The target was the co-chaperone DjlA N-terminal domain-containing protein from Microcystis.

Target sequence: MNKFQAVFEILYILSLADGDVDKSEVEVILQVMNQNLDCIYFDPSDVIESINNLTGEGLMEELGTAVHGFKDTSTATERTTLMNCAVTLVLADGYITDVEKQLLHLIANTLNINLNRLLDKYA

Starting binder sequence: MTRKERKKAYIELMRELLNAFKDPKSYEKYKKKLLKKFSNVSPEIQELIIEMYDNVYNSEDKLVGASTFAIILTKYKNDPEKLKEVLEKYR

Backbone model:
Amino acid sequence: MNKFQAVFEILYILSLADGDVDKSEVEVILQVMNQNLDCIYFDPSDVIESINNLTGEGLMEELGTAVHGFKDTSTATERTTLMNCAVTLVLADGYITDVEKQLLHLIANTLNINLNRLLDKYA
Amino acid sequence: MTRKERKKAYIELMRELLNAFKDPKSYEKYKKKLLKKFSNVSPEIQELIIEMYDNVYNSEDKLVGASTFAIILTKYKNDPEKLKEVLEKYR
Repeated sequence: MNKFQAVFEILYILSLADGDVDKSEVEVILQVMNQNLDCIYFDPSDVIESINNLTGEGLMEELGTAVHGFKDTSTATERTTLMNCAVTLVLADGYITDVEKQLLHLIANTLNINLNRLLDKYA
Repeated sequence: MTRKERKKAYIELMRELLNAFKDPKSYEKYKKKLLKKFSNVSPEIQELIIEMYDNVYNSEDKLVGASTFAIILTKYKNDPEKLKEVLEKYR
């Protein structure tokens, strides 16, 4: 899996946990990727179509595949950057839902990142 | 506001901040828009808002800072006394 496809899938699936992902949120995901992970251009249309056809179990399998694919193609700095991007996308009004926290723990554990230590920077 | 409405406001503000931080011209241009968004609060609170905006732009963790700033502004938009109290912690 291409590194930028993996990043987009992770952030998009995480955003789906709170309900449908509209065009403005997709634009923020792409902007975050451009500014923090050096992704100048990524057309998400085929990936969005594929993800939107998945069930809950299919989404969890795809998330796991994307996170492992990203781990295999990324530096430790890029993994920390991704976690910060993920946290900023789920922080509405200053807290994270139980489902979002579970997904963040799955991502962080796979990437060998201490989620609790990282979240302290947002306190 | 509902939780969904607060998240939408947060996401939109994050989009604006990330765009503003692309370069110094965008940073200065958005400062004027930010003051316009908060034209209804006291000049003292407006100064605190700009002070935090400047601190975030000059920080090493601009993404984390932008997120914190966006949370504060969306959460306390309609509570100027609490907004002032929270912003003072970031002076």

All structures and effects described here were predicted computationally, and no binding was measured.

The first mutant changed S to V at position 67, in binder helix 4, and was predicted to weaken binding. Serine had rested against target T88, while valine also reached L91 and Y122. The wider contact did not help, possibly because the hydroxyl was gone.

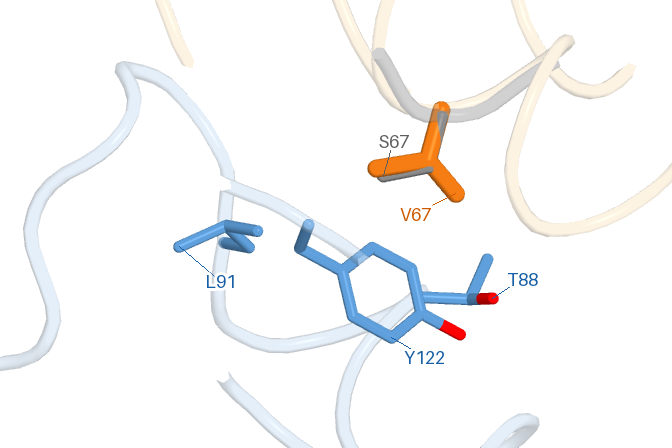
S to V at position 67 near target T88, L91 and Y122, with the old side chain gray, the new one orange and target residues blue. Throughout, dashed lines are the polar contacts of just the one model drawn; only those that persist from model to model count as bonds in the text.

Combining I to T at position 11, L to F at position 63 and Y to F at position 90 was far inferior by the score. In the parent sequence, I11 in helix 1 lay against target E25 and V28, L63 in helix 4 against target N84, C85 and T88, and Y90 only grazed the target. The mutant could not be placed reliably, and no single mutation could be blamed.

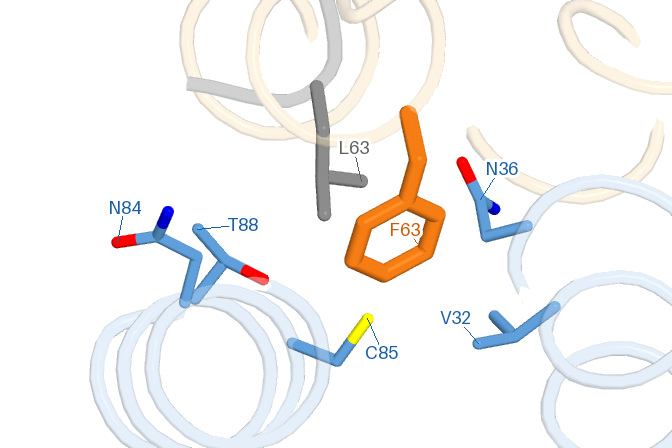
L to F at position 63, with target V32, N36, N84, C85 and T88.

The next mutant carried I to E at position 11, L to H at position 63 and K to P at position 75, and was predicted to weaken binding greatly. Its placement was also uncertain. Glutamate may have been repelled by target E25, histidine may have suited the leucine site poorly, and proline may have disturbed helix 4, but these effects were not separated.

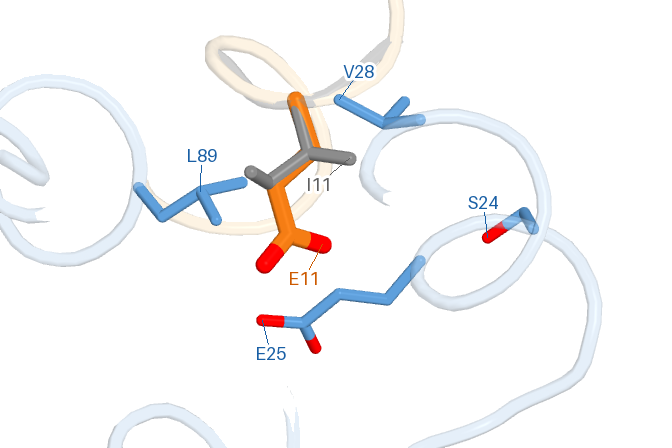
I to E at position 11, overlaid on the parent's pose, with target S24, E25, V28 and L89.

Changing Y to R at position 10, in helix 1, was inferior by the score. Tyrosine had hydrogen-bonded to the backbone of target T88 and packed against T88 and L91. Arginine bonded to both backbones but lost the packing against T88, suggesting that the ring mattered more than an extra polar link.

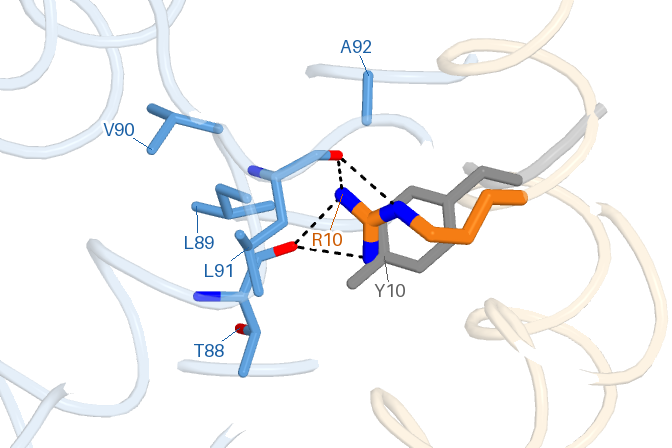
Y to R at position 10, with target T88, L91 and A92.

Together, K to E at position 22, D to E at position 61 and S to T at position 67 were predicted to strengthen binding. In helix 1, position 22 exchanged contact with target Q35 for a hydrogen bond to Q31. The longer loop side chain at 61 formed a salt bridge with target K121, which aspartate had hardly reached. Threonine at 67 hydrogen-bonded to target T88 and touched Y122. Any of these could have contributed, and all three entered the parent sequence.

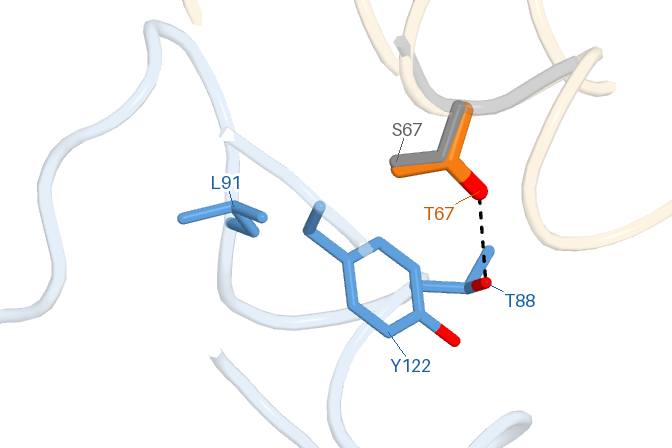
S to T at position 67, with target T88, L91 and Y122.

By the score, L to I at position 63 was inferior. Isoleucine kept contact with target C85 and T88 but traded N84 for V32. Since the two side chains are equally large and hydrophobic, the site probably preferred leucine's shape, which branches farther from the backbone.

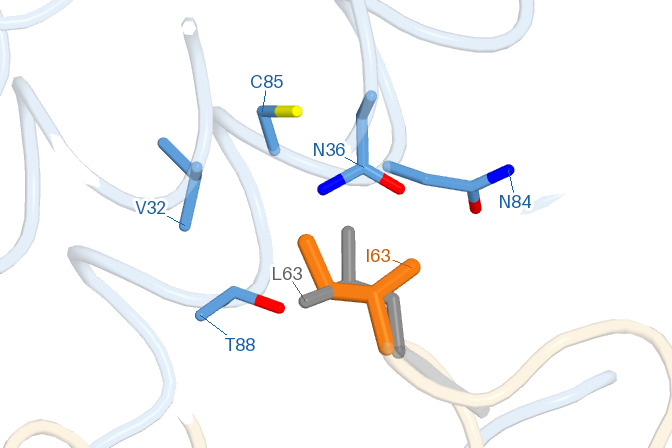
L to I at position 63, with target V32, N84, C85 and T88.

A mutant with Y to D at position 10, N to Q at position 19 and E to Y at position 22 was far inferior by the score. No dependable binding arrangement emerged. The mutations removed the ring that lay against target L91 and A92 and the glutamate bonded to target Q31, whereas binder N19 had been marginal. Their individual costs remained unknown.

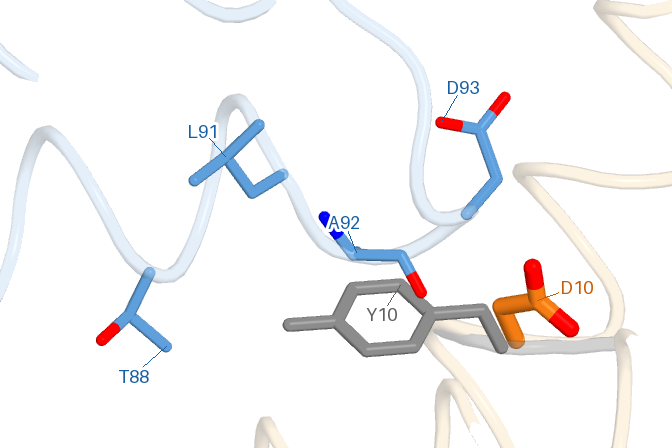
Y to D at position 10, with target T88, L91, A92 and D93.

Predicted binding strengthened with T to K at position 68, in helix 4. Threonine had scarcely reached target Y122. Lysine lay against that residue and hydrogen-bonded to the backbone of K121 and A123, so its length and terminal amine apparently suited the end of the target chain. This mutant became the parent sequence.

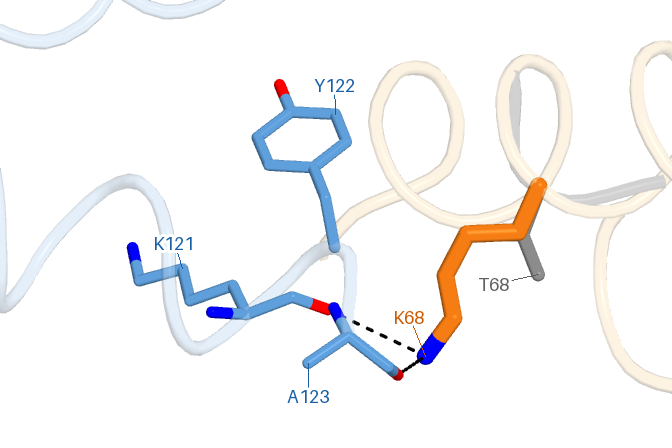
T to K at position 68, with target K121, Y122 and A123.

The mutation T to V at position 74, also in helix 4, left predicted binding essentially unchanged. Neither side chain made lasting contact with the target, and the parent kept threonine.

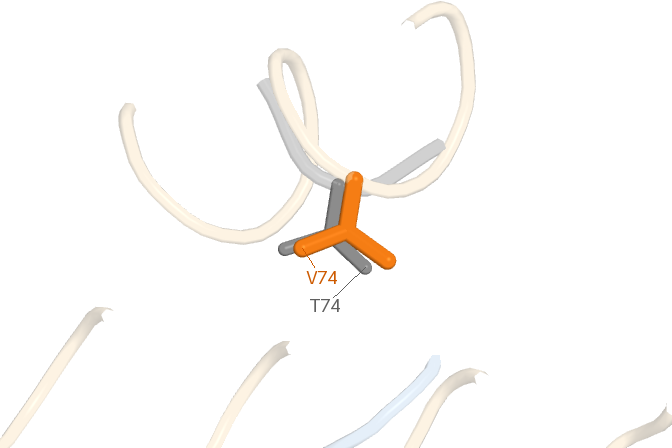
T to V at position 74, with no target residue near enough to be drawn.

On its own, I to R at position 11 was predicted to weaken binding sharply. Isoleucine had packed against target S24 and E25. Arginine formed a salt bridge with E25 but left S24, while binder K7 lost its own bridge to E25 and binder T67 lost its hydrogen bond to target T88. The new charge pair seemed to displace existing interactions.

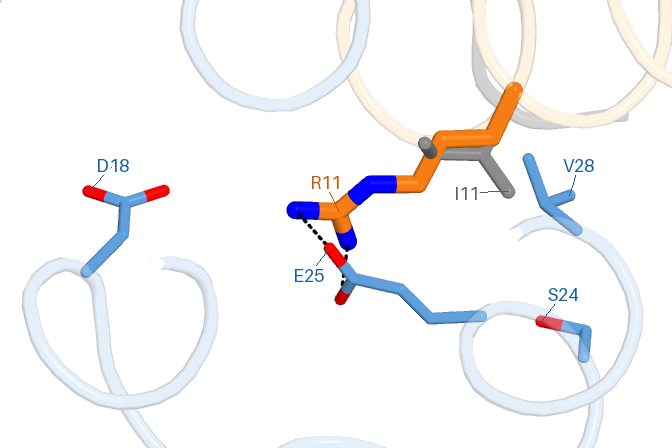
I to R at position 11, with target D18, S24, E25 and V28.

The mutant with L to F at position 18, in helix 1, was inferior by the score. Phenylalanine kept leucine's contacts with target Q31 and Q35 and added V32, but binder E22 lost its hydrogen bond to Q31. The larger ring may have shifted the local fit.

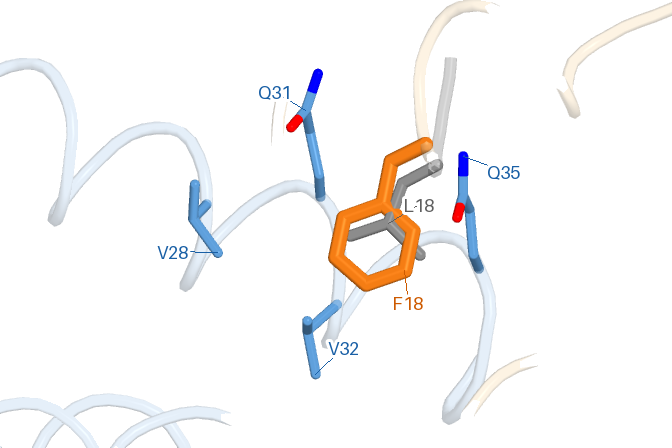
L to F at position 18, with target Q31, V32 and Q35.

Making I to R at position 11, M to Y at position 14 and L to S at position 18 together was predicted to weaken binding. Arginine again paired with target E25 and now also bonded to the L89 backbone. Tyrosine packed against target V32 and T88, where methionine had made little contact. Serine hydrogen-bonded to target Q35 but gave up leucine's packing. The setback was smaller than with arginine alone, so one or both companion mutations may have partly compensated.

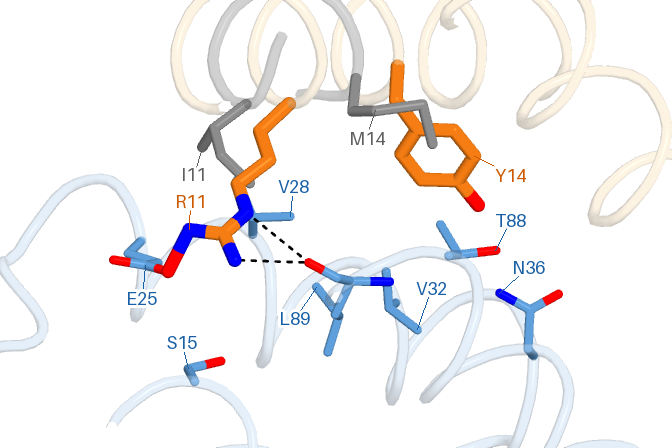
I to R at position 11 and M to Y at position 14, with target E25, V32, T88 and L89.

With T to A at position 67, the design was inferior by the score. Alanine still touched target T88 but could not hydrogen-bond to it through a side chain, and it no longer reached Y122. Together with the earlier valine result, this pointed to a useful role for the hydroxyl.

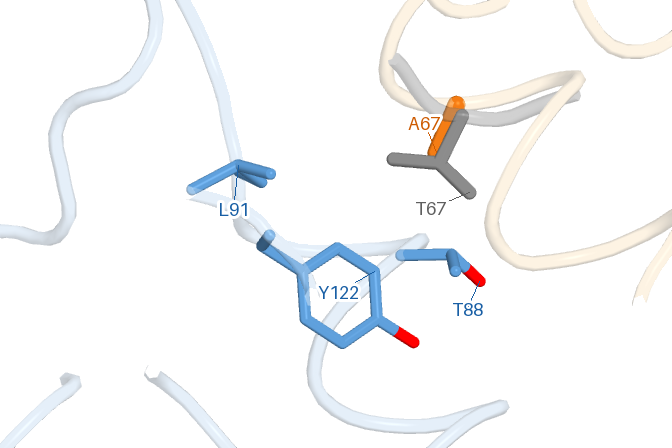
T to A at position 67, with target T88, L91 and Y122.

The mutation I to S at position 71, in helix 4, was superior by the score. Isoleucine had leaned on target L91 and G94. Serine retained the L91 contact and hydrogen-bonded to the backbone of A92 and G94. This loop's exposed backbone probably suited a small polar partner, and the smaller side chain may have let binder Y10 and M14 settle against target T88. Serine was carried into the parent sequence.

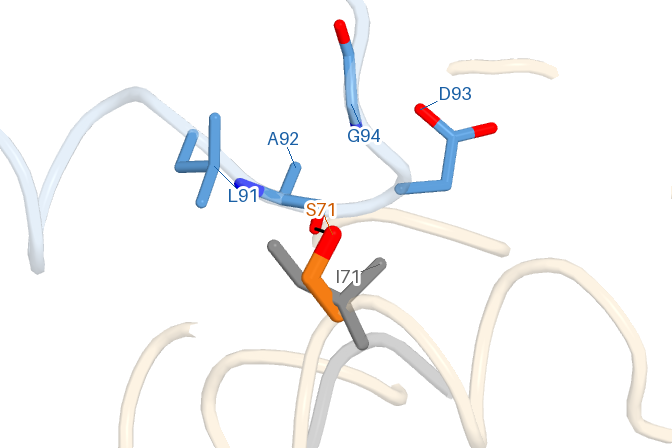
I to S at position 71, with target L91, A92, D93 and G94.

Exchanging R to K at position 6, in helix 1, was about neutral by the score. Both side chains lay against target D93 and formed a salt bridge with it, so either positive group appeared adequate. The parent retained arginine.

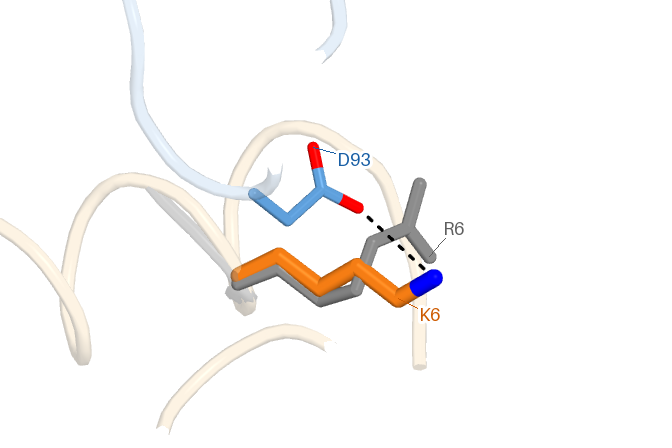
R to K at position 6, with target D93.

A large weakening of binding was predicted for I to N at position 11. Asparagine only brushed target E25 and V28, in place of isoleucine's packing against S24 and E25. Binder K7 also lost its salt bridge to target E100, and binder E12 its hydrogen bond to target S24. As with arginine, a polar replacement seemed to unsettle the neighboring contacts of helix 1.

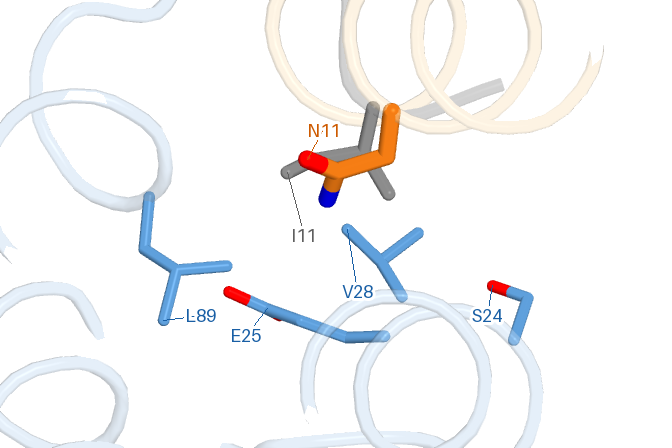
I to N at position 11, with target S24, E25 and V28.

The best design overall carried K to E at position 22, D to E at 61, S to T at 67, T to K at 68 and I to S at 71. It was far superior to the start by the score, and its interface was predicted with confidence.

Best binder sequence: MTRKERKKAYIELMRELLNAFEDPKSYEKYKKKLLKKFSNVSPEIQELIIEMYDNVYNSEEKLVGATKFASILTKYKNDPEKLKEVLEKYR

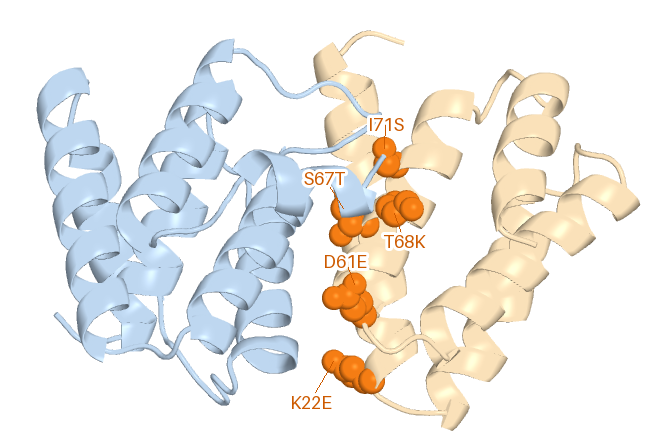
The whole final complex, with the target pale blue, the binder pale orange and side chains that differ from the start as orange spheres.

The predictions favored a binder that met this target with helices 1 and 4. On helix 1, positive side chains faced the target's acidic residues: R3 and K7, neither of which was varied, paired with D18 and E100, and arginine or lysine at 6 paired with D93. Packing was best served by tyrosine at 10 against target T88 and A92, isoleucine at 11 against S24 and E25, and leucine at 18 against Q31 and Q35. On helix 4, the predictions preferred leucine at 63 against target N84, C85 and T88, threonine at 67 bonded to T88, a long lysine at 68 reaching K121 and Y122, and a small serine at 71 bonded to the backbone of A92 and G94. Glutamates at 22 and 61 reached target Q31 and K121, though they were favored only as part of a combination.

The predictions argued against polar or charged replacements at 10 and especially 11, against reshaping the leucines at 18 and 63, and against removing the hydroxyl at 67. A new contact was often not enough when it came at the expense of an existing one.